Student: The target is the minor tail protein of Rimavirus: MATVTTTPVVLNVGSQLIQNLGPDDLYVGQSYSDGTPTVTTANGIRLSVGESISYNNQNTKPSVVSSGTSEVRTMHSVTGVYLASAPAPAPAV

The starting minibinder is: SNYNNLEKVKGNPPHEIILKLWDKYTTEEIYEIAKKDKEGFKKIVKEAAKELGLSLKDLTIEIEGDKATISLGKYPQFIMAFDKNQ

Predicted complex (target, then binder):
Amino acid sequence: MATVTTTPVVLNVGSQLIQNLGPDDLYVGQSYSDGTPTVTTANGIRLSVGESISYNNQNTKPSVVSSGTSEVRTMHSVTGVYLASAPAPAPAV
Amino acid sequence: SNYNNLEKVKGNPPHEIILKLWDKYTTEEIYEIAKKDKEGFKKIVKEAAKELGLSLKDLTIEIEGDKATISLGKYPQFIMAFDKNQ
């Protein structure tokens, strides 16, 4: 669990679920190639209290900023990878 | 674009099951259950699915290595990773 303020920060690298526990709105974005946050309250995807979003990139960090103060929790995941099958099915076009 | 890597979880039952587990457990508690008590993990996932009104018929729960996969029918699956792959 992390406390996010009006100063943008990055989260741990990789795919993850991100939930805003509030009390204020959370804005979610990506990071620059140097690992610094890109997100602002103008460009991020807004999560109201209780909302969640999936960040789907294994090699980069999501960034987050609050409109005030938001408690944030995450769960690391794997996206776009089917791991239970060999050989893998043909991808959808 | 900032949105290319972001996907809403609403309407995707495997992801919603995880959100339901978060009502009762921290992320770290869920990881520990999946690591140390595979049958307990399957139980709490099934209970969460029932609380969401989901059919258990098409629910699959697989734990292999440092990953747990939750699948329901044709919906996109959720793969929880306890440790980041190196």

Tutor: All structures and effects here are computed predictions, and none has been confirmed by experiment.

Student: The first design changes the binder by E7->Y/V9->T/K84->Y. E7 pairs its backbone with target S54 and hydrogen-bonds to N56, V9 rests on target S52 and I53, and K84 has no steady partner. What happens?

Tutor: Predicted binding is stronger, and this becomes the current lead. Y7 keeps the backbone pairing and lies against target N56 and A88. T9 hydrogen-bonds to target S52 while touching L17 and I53. Y84 meets target H76 and bonds to the backbone of V13. Any of these could contribute.

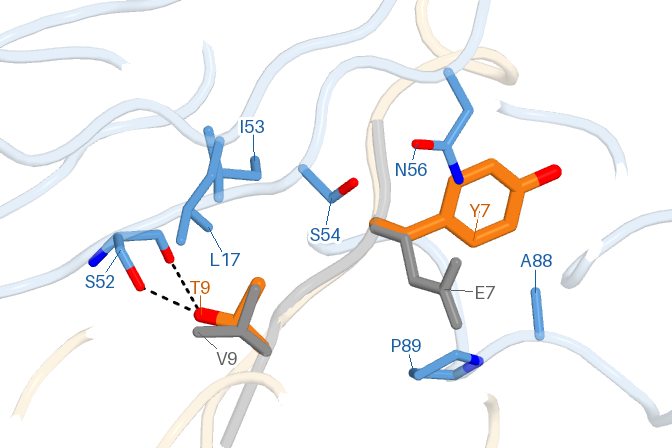
E7->Y and V9->T near target L17, S52, I53, S54 and N56, with old side chains gray, new ones orange and target residues blue. The close-ups each come from a single predicted structure, whose polar contacts are dashed; the text follows the consensus of the predictions, so the two can differ.

Student: What about N2->T? N2 touches target Q30 and bonds to it through its own backbone.

Tutor: Predicted binding is unchanged, so the lead stays. T2 keeps that bond and adds another to Q30, while binder Y84 loses its bond to target V13. Either small polar residue seems adequate.

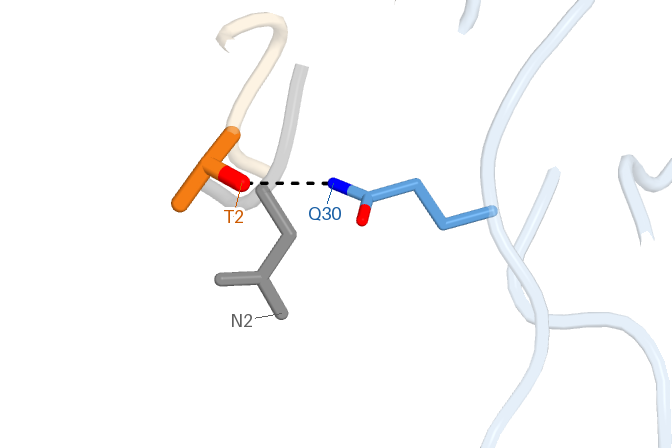
N2->T beside target Q30.

Student: Next is Y25->K/I79->L. Y25 only grazes target R73. I79, on a strand, pairs with the backbone of target V78 and contacts V78 and V81.

Tutor: The pair is predicted to impair binding severely. K25 still just grazes R73. L79 keeps V78 but loses V81, and binder P76 leaves target Y82. Isoleucine branches near the backbone, which suits strands, so I suspect position 79, though it does not change alone.

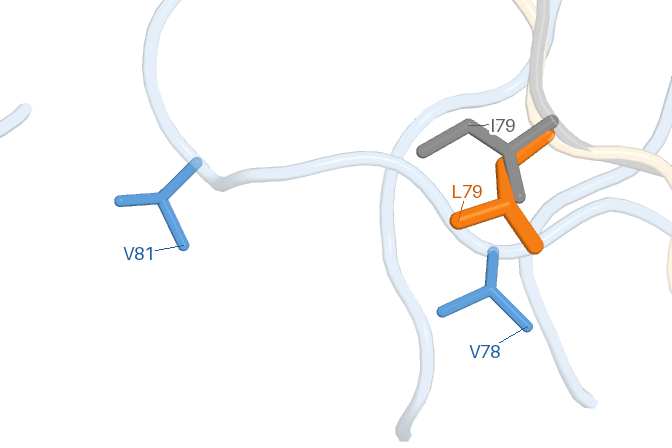
I79->L with target V78 and V81.

Student: And L6->M? L6 sits among target V28, G29, I45, I53 and Y55.

Tutor: The predicted effect is positive, and M6 is carried forward. It touches the same group except V28, and binder T9 gains a backbone bond to target S52. Flexible, unbranched methionine may fit this hydrophobic patch in a way that lets the neighboring backbone pair better.

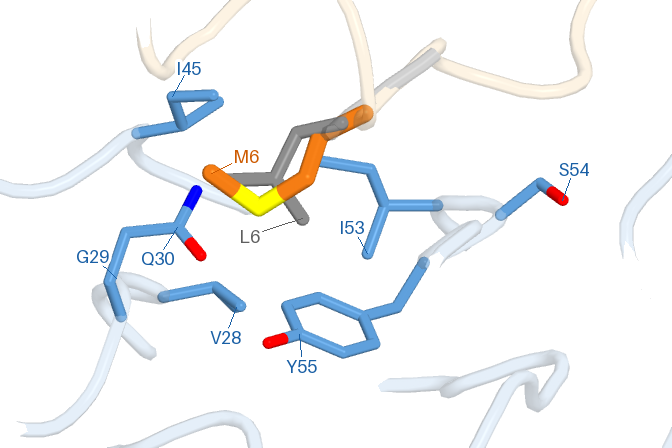
L6->M among target V28, G29, I45, I53 and Y55.

Student: How does M6->I compare, given that M6 contacts target G29, I45, I53 and Y55?

Tutor: Predicted binding is weaker, so methionine stays. I6 loses target I45, probably because it is shorter and branches early. Being hydrophobic is apparently not enough here.

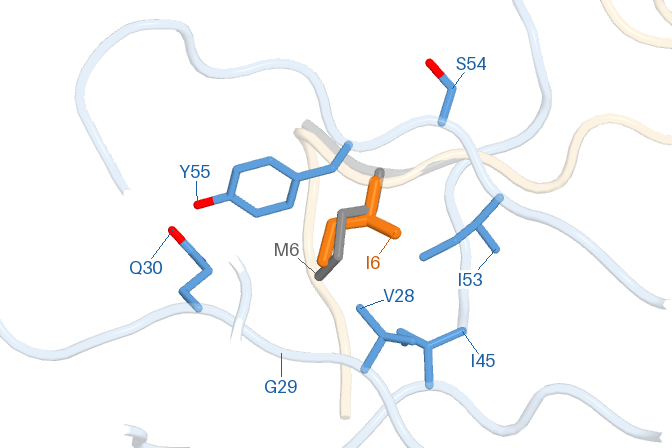
M6->I near target G29, I45, I53 and Y55.

Student: Now N2->M/T9->F. N2 bonds to target Q30. T9 nestles against target S52 and I53, bonding to S52 through both backbone and side chain.

Tutor: This is predicted to be harmful. M2 merely leans on Q30, and F9 moves to target S54 and Y82, giving up the S52 bonds. The ring is plausibly too bulky for threonine's place, although the lost Q30 bond could also matter.

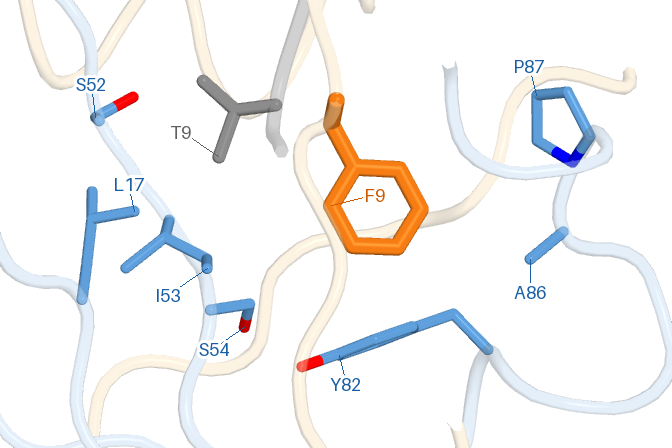
T9->F near target S52, I53, S54 and Y82.

Student: What does N5->S/W22->F/F78->S do? N5 bonds to target Q30 and N56. W22 spans target L17, Q19, R73, T74 and M75, and F78 covers target L17, M75 and S77.

Tutor: Predicted binding is greatly reduced, and the binder shifts. S5 keeps only a backbone bond to N56, F22 touches just R73 and M75, and S78 has no lasting contact. Shrinking both aromatics likely uncovers the hydrophobic surface around target L17 and M75, but their shares cannot be separated.

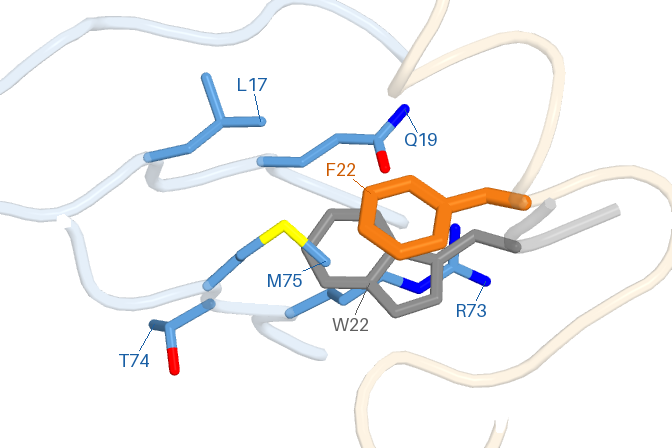
W22->F against target L17, Q19, R73, T74 and M75.

Student: Consider K8->A/T9->E. K8 forms a salt bridge with target E51, lies along L47 and bonds to the backbone of R46. T9 holds target S52 and I53.

Tutor: The predicted effect is strongly negative. A8 hardly reaches the target, while E9 touches target L17 and bonds to S54 instead of S52. Removing a positive charge and adding a negative one probably suits the area near target E51 poorly, and the S52 backbone pairing is gone too.

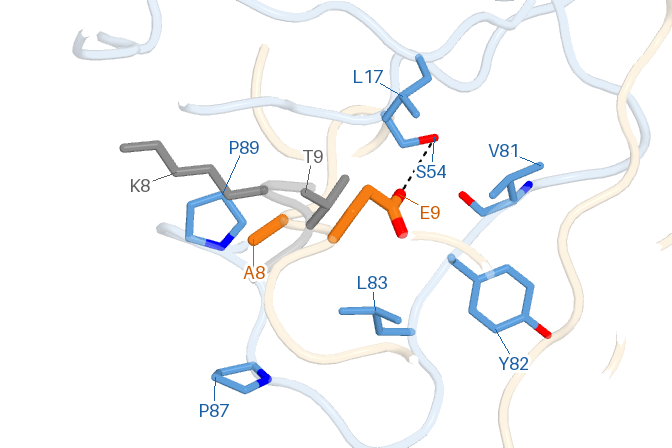
K8->A/T9->E with target L17, S54 and Y82.

Student: What about Y7->D? Y7 pairs with target S54 and, in the current lead, touches target Y82.

Tutor: It is predicted to be harmless, with no gain, so Y7 remains. D7 loses Y82 but keeps the S54 pairing, suggesting that this position works mainly through its backbone.

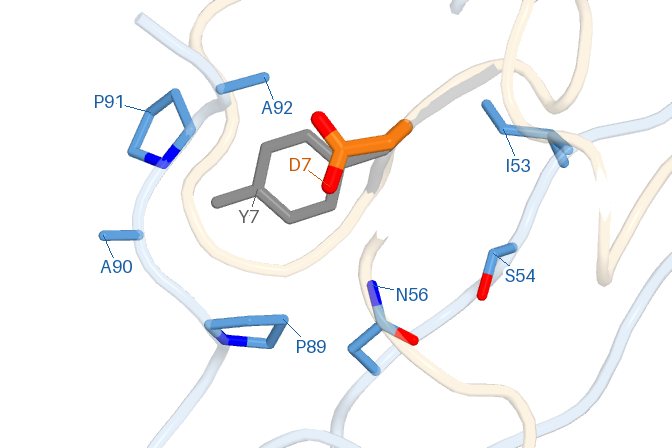
Y7->D beside target I53, S54 and N56.

Student: Then N5->R/Y25->K? N5 bonds to target Q30 and N56, while Y25 has no stable contact.

Tutor: Predicted binding stays about level, and neither is kept. R5 gives up Q30 but still pairs with the N56 backbone, and K25 only brushes target R73. Since K25 is tolerated here, I79->L looks more likely to explain the earlier drop.

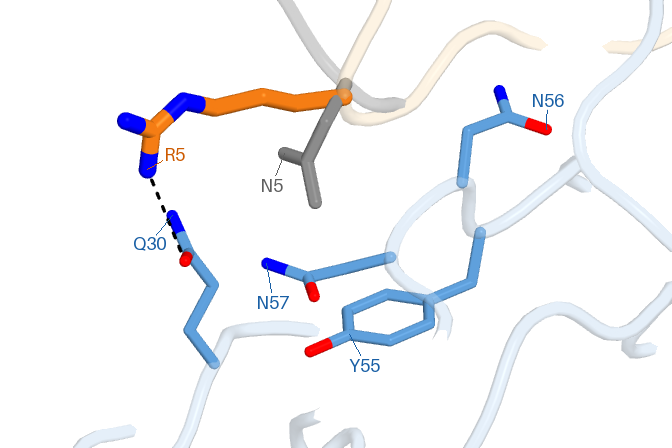
N5->R near target Q30, Y55, N56 and N57.

Student: K74 lies in a binder loop without a steady target partner. How does K74->M fare?

Tutor: The predicted effect is neutral, and the lead stands. M74 picks up target A84, but that small contact seems to add little.

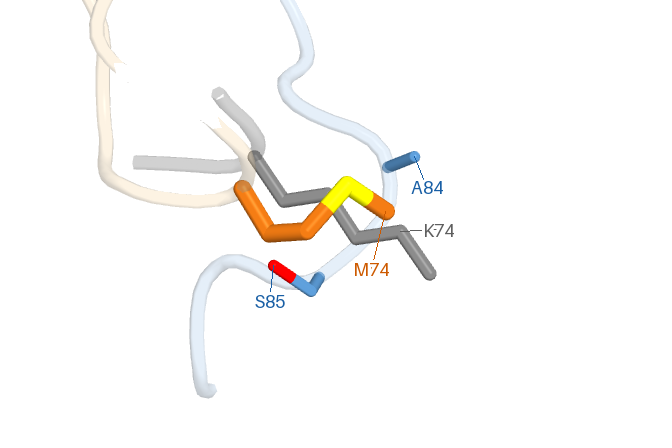
K74->M near target A84 and S85.

Student: Next comes N5->F/Y31->D/P76->I. N5 bonds to target Q30 and N56, Y31 rests on target M75 and bonds to the H76 backbone, and P76 touches target Y82.

Tutor: The combination is predicted to impair binding, and the pose moves. F5 spreads over target Q30, Y55, N56 and N57, but D31 loses its partners and I76 only skims target V81. Trading an aromatic ring for a charge beside hydrophobic M75 is a plausible cause, though not an isolated one.

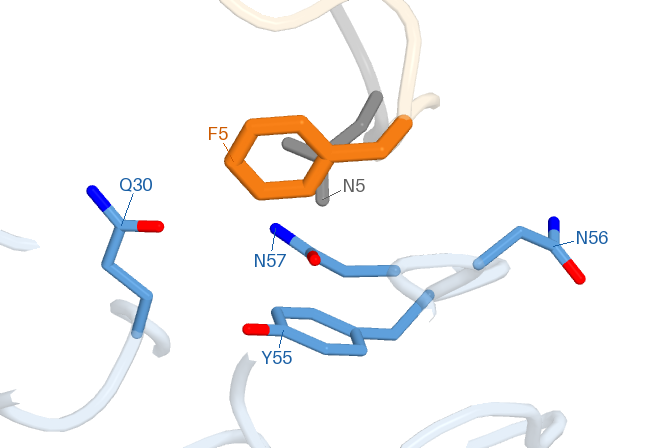
N5->F with target Q30, Y55, N56 and N57.

Student: And L19->V/S71->K? L19 leans on target S52 from a helix, and S71 has no regular target contact.

Tutor: Predicted binding is improved, making this the current lead. The binder settles differently, yet V19 barely reaches target Q19 and S52, and K71 still has no steady partner. The contacts do not explain the gain.

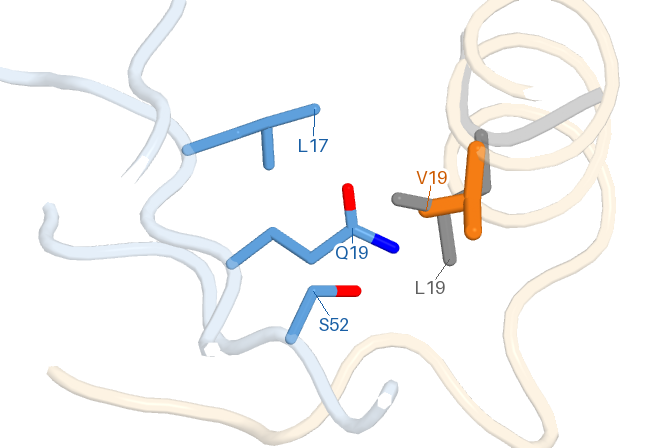
L19->V near target L17, Q19 and S52.

Student: What of M6->N/H15->K/M80->L? M6 now contacts target V28, G29, I45, I53 and Y55. H15 grazes target L17 and S54, and M80 touches target M75.

Tutor: Predicted binding is much weaker. K15 bonds to S54 and L80 still meets M75, but N6 keeps only Y55 from its patch, adding a bond to the target N56 backbone. Binder N5 also loses bonds to target Q30 and N56, and binder F78 leaves M75. A short polar residue in the hydrophobic patch is the likeliest problem.

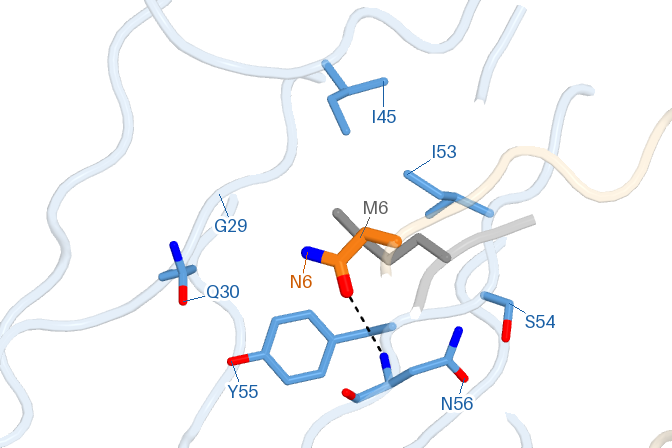
M6->N among target G29, I45, I53, Y55 and N56.

Student: Now Y3->A/F78->K/M80->S. Y3 lies over target G29, Q30, N43 and I45 and bonds to the N43 backbone. F78 covers target L17, M75 and S77, and M80 also meets M75.

Tutor: Predicted binding is reduced. A3 and S80 lose steady contact, and K78 just brushes target L83. The binder slips, with its A81 replacing I79 as the backbone partner of target V78. The large side chains may together help hold this alignment.

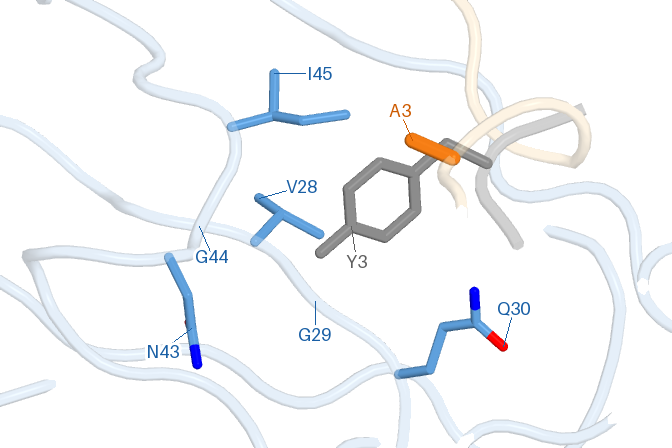
Y3->A near target G29, Q30, N43 and I45.

Student: How about K67->R/Y84->D? K67 touches target V78, and Y84 touches target N12 and H76.

Tutor: Predicted binding is essentially the same, so neither is adopted. R67 keeps V78, while D84 loses contact, suggesting that the Y84 ring is dispensable. With Y7 also replaceable, T9 is the likeliest source of the first design's gain, though no design isolates it.

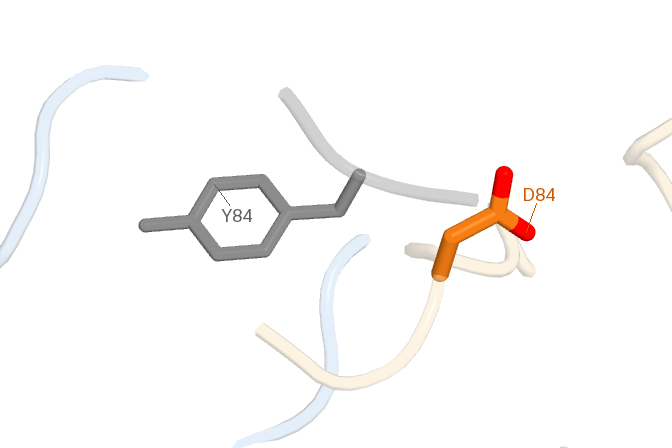
Y84->D, with the old binder laid onto the new pose and no target residue near enough to draw.

Student: Which design is best overall?

Tutor: The one carrying L6->M/E7->Y/V9->T/L19->V/S71->K/K84->Y. Its predicted binding is much stronger than the starting binder's, and its interface is modelled with confidence.

Its sequence is: SNYNNMYKTKGNPPHEIIVKLWDKYTTEEIYEIAKKDKEGFKKIVKEAAKELGLSLKDLTIEIEGDKATIKLGKYPQFIMAFDYNQ

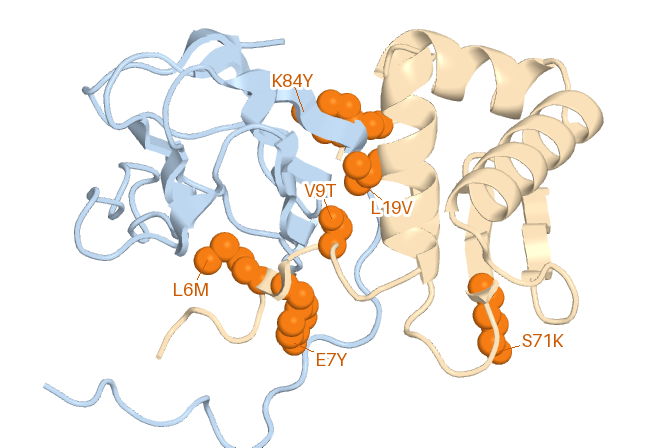
The final complex, with the target pale blue, the binder pale orange and side chains that differ from the start as orange spheres.

Student: So what does this target want from a binder?

Tutor: The predictions favor backbone pairing at two places: binder positions 5, 7 and 9 with target N56, S54 and S52, and binder 79 and 81 with target V78 and H76.

At the first, they favor methionine over leucine or isoleucine at binder 6, in the patch around target I45, I53 and Y55. Grouped substitutions also point to aromatic Y3 beside that patch, positive K8 facing target E51, and small, hydrogen-bonding T9 at target S52.

At the second, again judging from grouped substitutions, they favor keeping binder I79 and covering target M75 and nearby L17 with large aromatic or hydrophobic side chains, notably binder W22, Y31, F78 and M80.

Binder positions 2, 5, 7, 25, 67, 74 and 84 appear to tolerate some variation. The predictions argue against a short polar residue at 6, a bulky or acidic one at 9, leucine at 79, and small or charged replacements for the aromatics around target M75.